# A nanobody against an L,D-transpeptidase domain

The starting nanobody sits against the strands and loops of an L,D-TPase catalytic domain-containing protein. All structures and effects on binding described here are computed estimates, untested by experiment.

Target sequence: MPQRRIVIHPSRRLLELYEGNQRIRHYPIAVGKSLTPTPPGSYSIATKTMYPGGVFGSRWMGLSIPHYGIHGTNNPSSIGQAVSKGCIRMHNHHVEELFLLVEIGISVTIL

Starting nanobody: EVQLVESGGGLVQAGGSLRLSCVASGITDSLLLMAWYRQPPGNERDWVATISFGDTYYADSVKGRFTVSRDNAKNTLYLQMNSLEPEDTATYYCWDPWRNIWGQGTLVTVSS

The two are predicted to dock like this:
């Protein structure tokens, strides 16, 4: 089976999900502010938590860099903006779908 | 192994104040992303506050009354709770989202 991987484009406020060479999903995101940008690099999904609530929204997925993650939101108007201090925010229904489609250990590339 | 231990809970009259502490042991990095939650008796856990790098976020029910802060030299997260109301009665927990670890909680009881 082709492995799934996430590619994040901070300048485009875009998260893509690939299976092999095929993009199977794409989502708008909020990214880190210019002074504290989401760090570019190669990471993986390290932890997953359902229904954390509050600012984290409906899902949390921790990256293999301390204190960074992909999560939902309680402020949907922030999506498409550079408003977070390093974390990737998604609409709750988007992160809920992504959460089901990816496993701990999959590749996350932040460009 | 990382552990989070909350303290500072107790019985307080409405209008009073408490300061909760959450001491993190076994970590080698700063407490950049941490949160406080509370669980009222017989109810679900509710989000209270988050400190994310340099930004703070609060549930509407506690805005203006509660302040989250940290002292990285002591590996400690704080929650200052002012103007306490009986509805603030709960067990308060700190959470490290990245490690997905919770403290054991500290009970706050606010009497009218």
């Amino acid at each position: 089976m082709p492995q799934r991987r996430i590619v994040i484009h901070p300048s485009r406020r875009l998260l893509e999900l690939y299976e092999g060479n095929q993009r199977i999903r794409h989502y708008p995101i909020a990214v880190g502010k210019s002074l504290t940008p989401t760090p570019p690099g190669s990471y993986s999904i390290a932890t997953k938590t359902m229904y954390p609530g509050g600012v984290f929204g409906s899902r949390w997925m921790g990256l293999s860099i301390p204190h960074y993650g992909i999560h939902g939101t309680n402020n949907p108007s922030s999506i498409g903006q550079a408003v977070s201090k390093g974390c990737i925010r998604m609409h709750n229904h988007h992160v809920e779908e992504l959460f089901l489609l990816v496993e701990i250990g999959i590749s996350v590339t932040i460009l | 192994e990382v552990q989070l231990v909350e303290s500072g809970g107790g019985l307080v009259q409405a209008g009073g104040s408490l300061r909760l502490s959450c001491v993190a042991s076994g970590i080698t990095d700063s407490l950049l992303l941490m949160a406080w939650y509370r669980q009222p008796p017989g109810n679900e856990r509710d989000w209270v506050a988050t400190i994310s790098f340099g930004d703070t976020y609060y549930a509407d029910s506690v805005k203006g009354r509660f302040t989250v802060s940290r002292d990285n030299a002591k590996n400690t997260l704080y929650l200052q709770m002012n103007s306490l109301e009986p509805e603030d009665t709960a067990t308060y927990y700190c959470w490290d989202p990245w490690r997905n670890i919770w403290g054991q909680g500290t009970l706050v009881t606010v009497s009218s």

Numbering runs sequentially along each chain, without an antibody scheme. The binder's L33, T50, W95 and P97 gather around the target's F56, while framework residues Y37 and W47 rest on the loop leading to it. CDR1 meets the target's H67, and D55 in CDR2 forms a salt bridge with the target's K33. Each step makes substitutions in the running best, initially this design.

## Step 1: N100K

N100K underperforms the starting design by a wide margin in silico. This CDR3 asparagine hydrogen-bonds to the target's T49, whereas the lysine variant cannot be placed reliably. A long, charged side chain may be a poor substitute for the short amide.

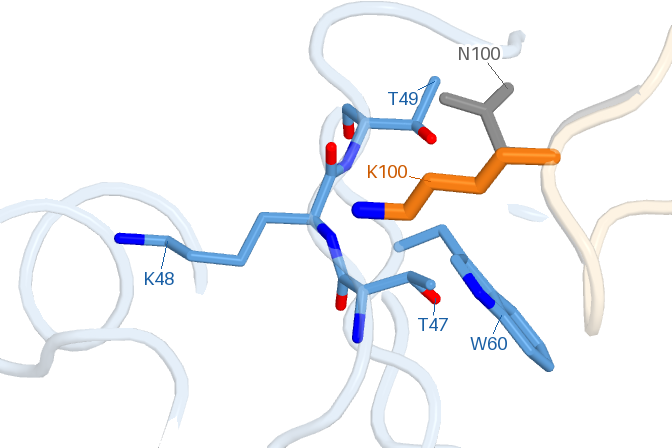
N100K laid onto the earlier pose near target T47, K48 and T49, with the old side chain gray, the new one orange and target residues blue. Here and below, any dashes link polar atoms that lie close in one sampled model; only those that persist from model to model count as bonds in the text.

## Step 2: L32Q, F53I, W98L

In silico, L32Q, F53I and W98L together underperform badly. The original residues, one from each CDR, all lie against the target's H67. The variant has no dependable pose, and no single substitution can be blamed.

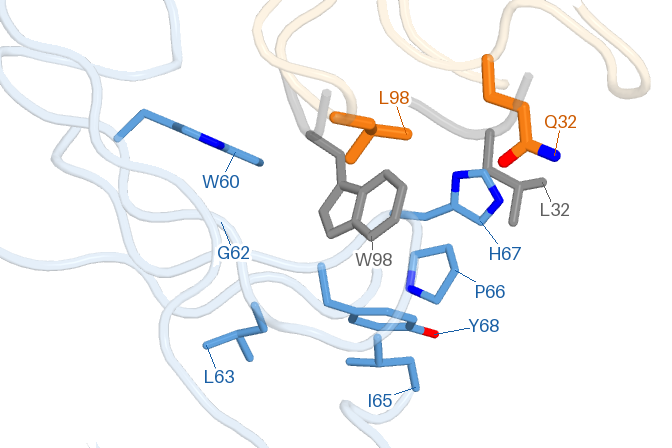
W98L and L32Q near target W60, I65, P66 and H67.

## Step 3: D29F, L32G, S52A

The combination D29F, L32G and S52A underperforms in silico. In CDR1, phenylalanine loses the hydrogen bond to the target's H67, and glycine only grazes that ring. In CDR2, alanine gives up a faint contact with the target's K85. A looser hold on H67 may contribute.

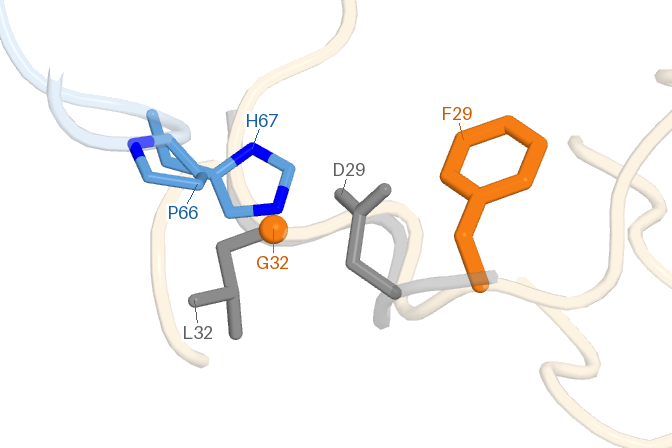
L32G and D29F beside target P66 and H67.

## Step 4: D29Q, F53Y, P97M

With D29Q, F53Y and P97M, the design substantially underperforms in silico. The binder's D29 and F53 had contacted the target's H67, and P97 had rested on its F56 and W60. The new placement is too uncertain to interpret.

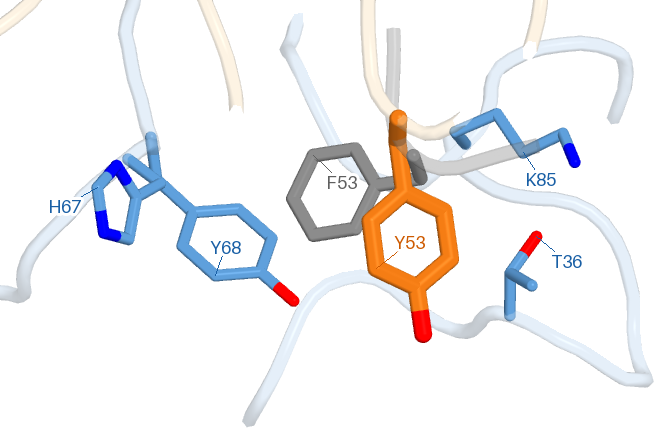
F53Y among target T36, H67, Y68 and K85.

## Step 5: D29Q

D29Q alone underperforms in silico, though less severely. Glutamine leans on the target's P66 instead of hydrogen-bonding to H67, and the binder's Y57 loses its hydrogen bond to the target's R89. Whether either loss causes the decline is unclear.

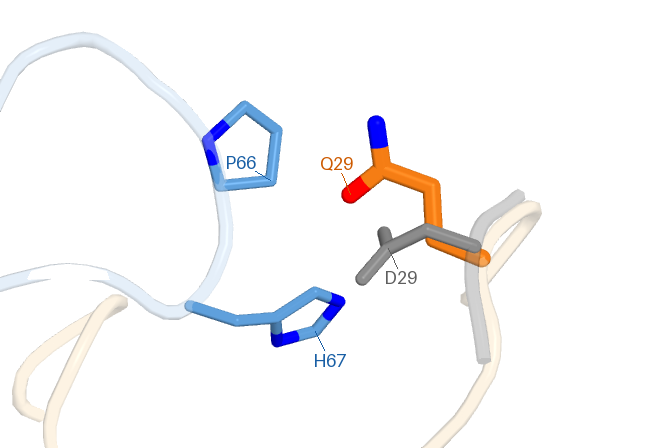
D29Q next to target P66 and H67.

## Step 6: L32W, P97D, N100H

L32W, P97D and N100H underperform heavily in silico. The original residues touch the target's H67, F56 and W60, and T49, respectively; the variant finds no convincing position. Burying aspartate against aromatic rings could be costly, but that effect is not isolated.

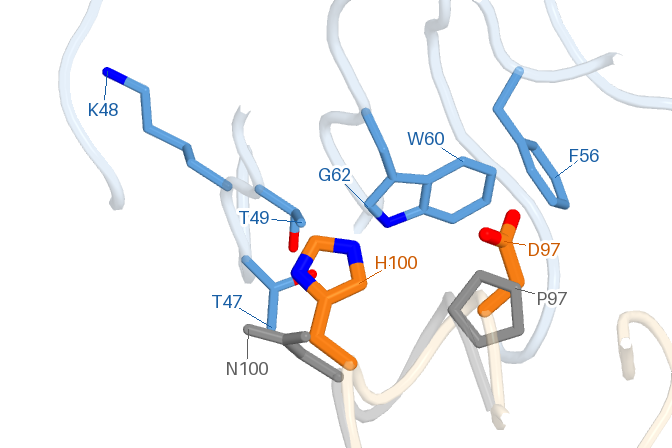
P97D and N100H laid onto the earlier pose near target T49, F56 and W60.

## Step 7: T50M, W95F, N100S

A design carrying T50M, W95F and N100S greatly underperforms in silico. T50 in CDR2 and W95 in CDR3 both contact the target's F56, while N100 bonds to its T49. Resizing these side chains together may spoil the fit, though no trustworthy pose shows how.

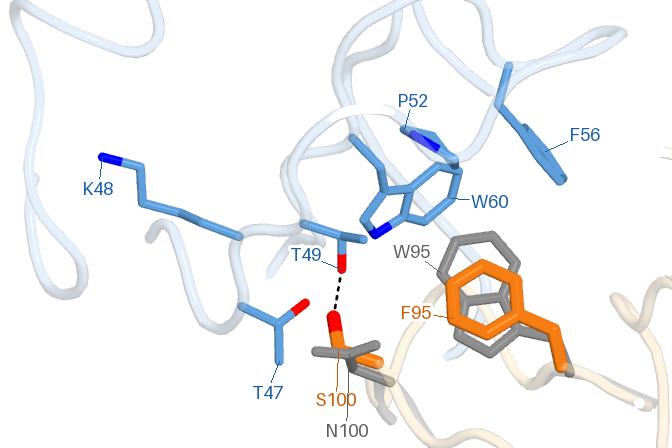
W95F and N100S near target T49, P52, F56 and W60.

## Step 8: S52T

S52T underperforms sharply in silico. The CDR2 serine only brushes the target's K85, yet an added methyl group leaves the complex uncertain. The contacts do not explain this; branching near the backbone might disturb the loop.

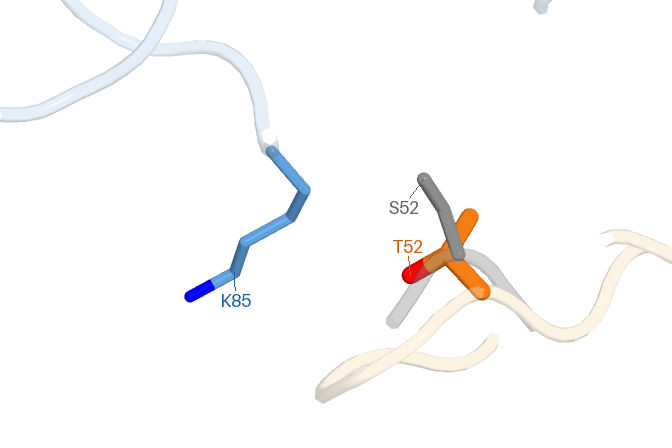
S52T beside target K85.

## Step 9: P97I

In silico, P97I underperforms by a large margin. Proline nestles against the target's F56 and W60, with a backbone hydrogen bond to W60. Isoleucine is also nonpolar but yields no reliable pose, suggesting that proline's compact ring or backbone restraint matters.

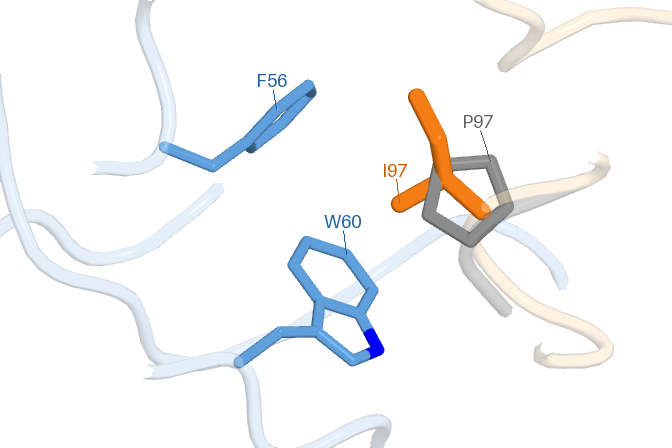
P97I against target F56 and W60.

## Step 10: D29S, S52D, W98G

Together, D29S, S52D and W98G outperform the starting design in silico and become the running best. The binder's D52 now lies against the target's K85, and its D55 gains a salt bridge to that lysine, so complementary charge plausibly helps. The binder's W47 and W95 add packing on the target's G53 and W60, respectively.

Much is also surrendered. Serine loses the bond to the target's H67, and glycine gives up tryptophan's hydrogen bonds and packing along the target's I65 to H67. The binder's F53 leaves the target's Y68, and its Y57 releases R89. Those contacts are dispensable in this combination, but no single substitution can take the credit.

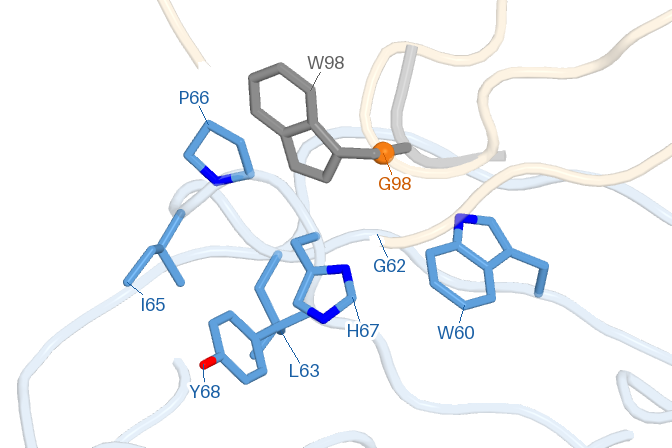
W98G near target W60, L63, I65, P66 and H67.

## Step 11: L33F, T50Y, D52E

L33F, T50Y and D52E strongly underperform the new running best in silico. Aromatic rings replace smaller side chains at the target's F56, and the acid beside its K85 lengthens. Crowding is possible, but the pose is too doubtful to confirm it.

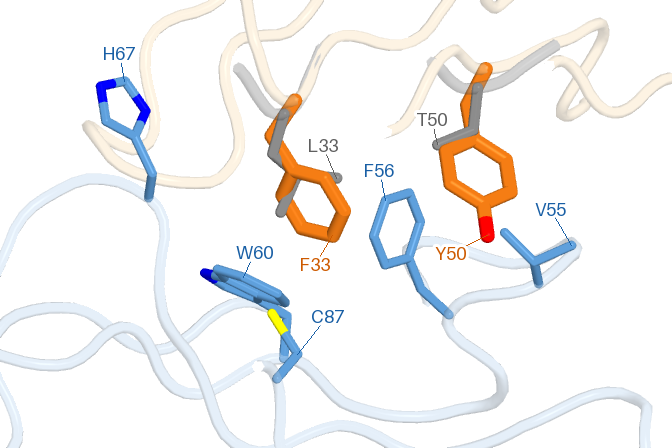
L33F and T50Y around target V55, F56 and W60.

## Step 12: S29A, T50W, G54D

The set S29A, T50W and G54D underperforms severely in silico, with no credible placement. Among the replaced residues, only T50 makes steady contact, on the target's V55 and F56. Tryptophan may be too bulky there, although G54D could also strain CDR2.

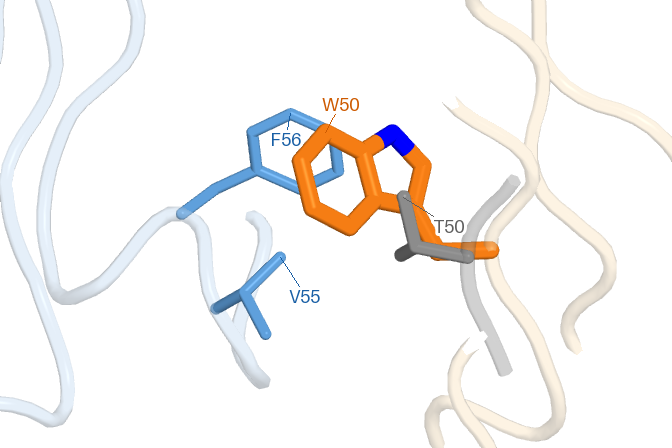
T50W beside target V55 and F56.

## Step 13: L33I

Even the isomer swap L33I underperforms greatly in silico. In CDR1, leucine touches both F56 and W60 of the target, while isoleucine keeps only F56. Moving the branch toward the backbone apparently costs the reach needed to span these rings.

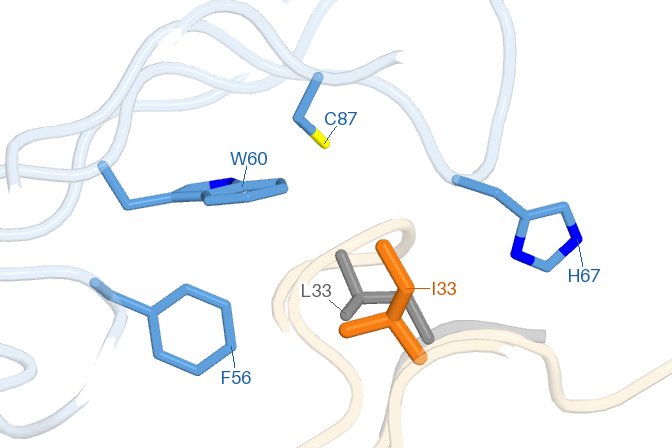
L33I near target F56, W60 and H67.

## Step 14: N100Y

N100Y falls far short, underperforming the running best in silico. Tyrosine retains asparagine's packing on the target's T47 but loses the hydrogen bond to T49. As with lysine, a longer side chain seems unable to stand in for the amide.

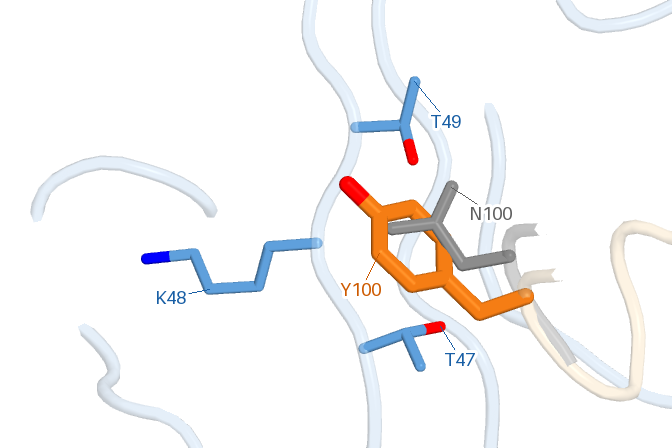
N100Y alongside target T47, K48 and T49.

## Step 15: L32F, L33I, D52N

Combining L32F, L33I and D52N gives a design that underperforms markedly in silico. The changes alter packing residues at the target's H67, F56 and W60 and remove a charge beside its K85. The pose is unresolved, and L33I alone could account for the decline.

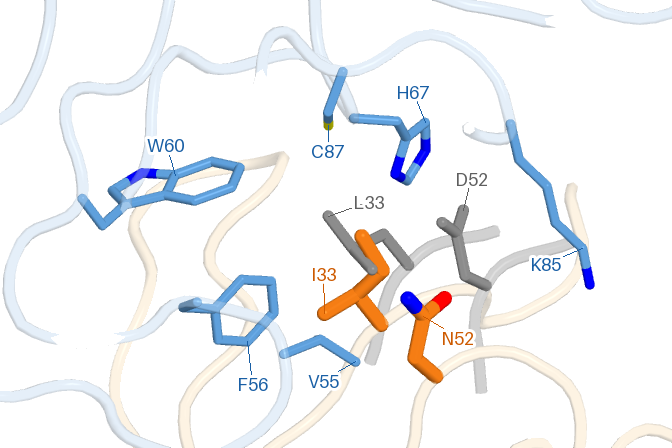
L33I and D52N near target F56, W60 and K85.

## Step 16: L32A, F53A, Y57H

In silico, L32A, F53A and Y57H underperform by a long way. The binder's A32 still touches the target's H67, and H57 still touches its V55, while A53 trades packing on the target's K85 for a backbone hydrogen bond. The smaller side chains probably bury less surface.

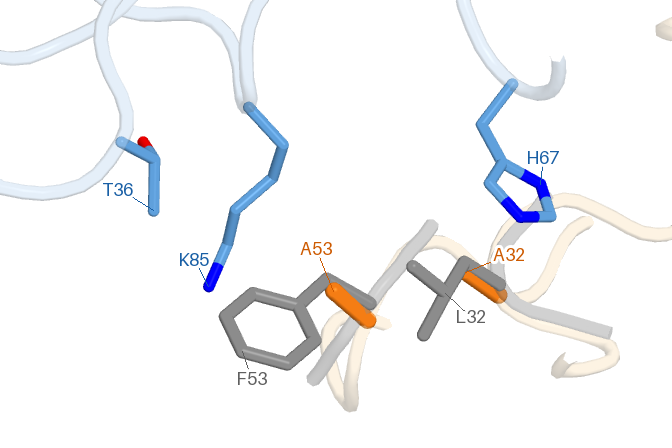
F53A and L32A near target T36, H67 and K85.

## Step 17: Y57V

Y57V underperforms in silico. Both residues at this CDR2 position rest on the target's V55, so the contacts leave the result unexplained. Tyrosine's broad ring may simply cover it better.

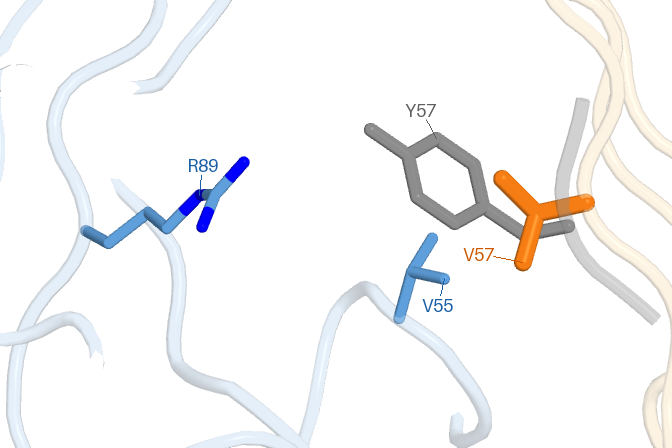
Y57V near target V55 and R89.

## Step 18: Y57W, W95Y, G98T

With Y57W, W95Y and G98T, the design underperforms steeply in silico and cannot be positioned with confidence. The binder's Y57 had covered the target's V55, and G98 had made only glancing contacts. W95 had spanned the target's T49, P52, F56 and W60, making its replacement a plausible but unproven cause.

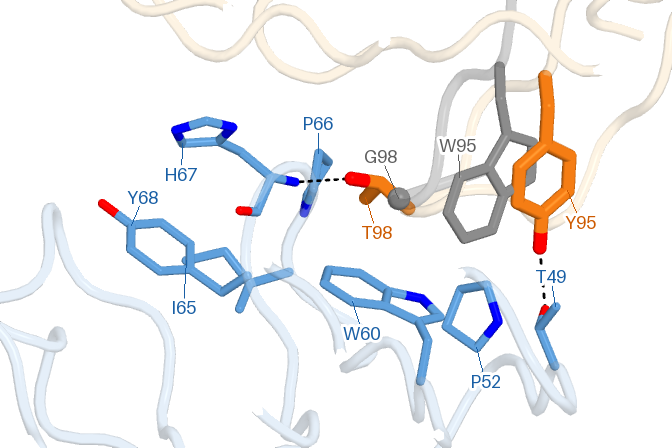
W95Y and G98T near target T49, P52, W60 and H67.

## Step 19: F53K

F53K outperforms the running best in silico and is retained. Phenylalanine had packed only on the target's K85. Lysine lies along the target's H67, Y68 and K85, hydrogen-bonds to the backbone of H67, and bonds to K85 through its own backbone. The binder's D52 loses its packing on K85. A flexible hydrocarbon chain with a donor at its tip appears to suit this site, despite the nearby positive charge.

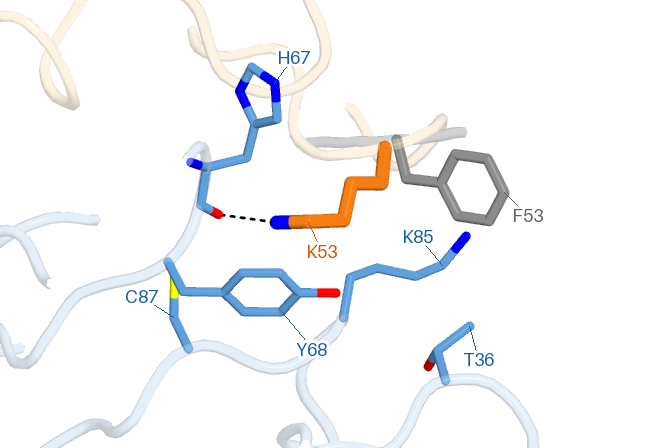
F53K among target H67, Y68, K85 and C87.

## What the target favors

The best design carries D29S, S52D, F53K and W98G. It far outperforms the start in silico, with a confidently predicted interface.

Final nanobody: EVQLVESGGGLVQAGGSLRLSCVASGITSSLLLMAWYRQPPGNERDWVATIDKGDTYYADSVKGRFTVSRDNAKNTLYLQMNSLEPEDTATYYCWDPGRNIWGQGTLVTVSS

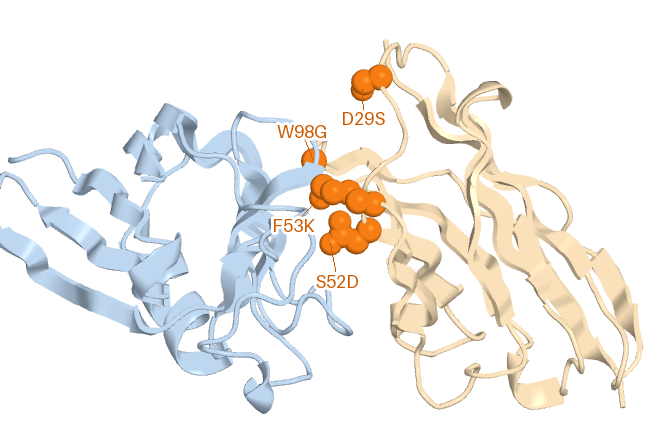
The final complex, with the target pale blue, the binder pale orange and side chains that differ from the start as orange spheres.

The predictions favor a closely fitted nonpolar core around the target's V55, F56 and W60. Leucine at binder position 33 and proline at 97 have the clearest support, since isoleucine fares poorly at both, and tyrosine is preferred to valine at 57. T50 and W95 complete this core and L32 covers the target's H67, although these were changed only in combinations. The framework's Y37 and W47 remain untested.

Around the core, the models favor asparagine at 100 for the target's T49, lysine at 53 for the backbone of H67, and the untested D55 between the target's K33 and K85. Serine at 29, aspartate at 52 and glycine at 98 are supported only as a set. The predictions argue against threonine at 52, long or bulky residues at 100 and, more tentatively, larger side chains at 50.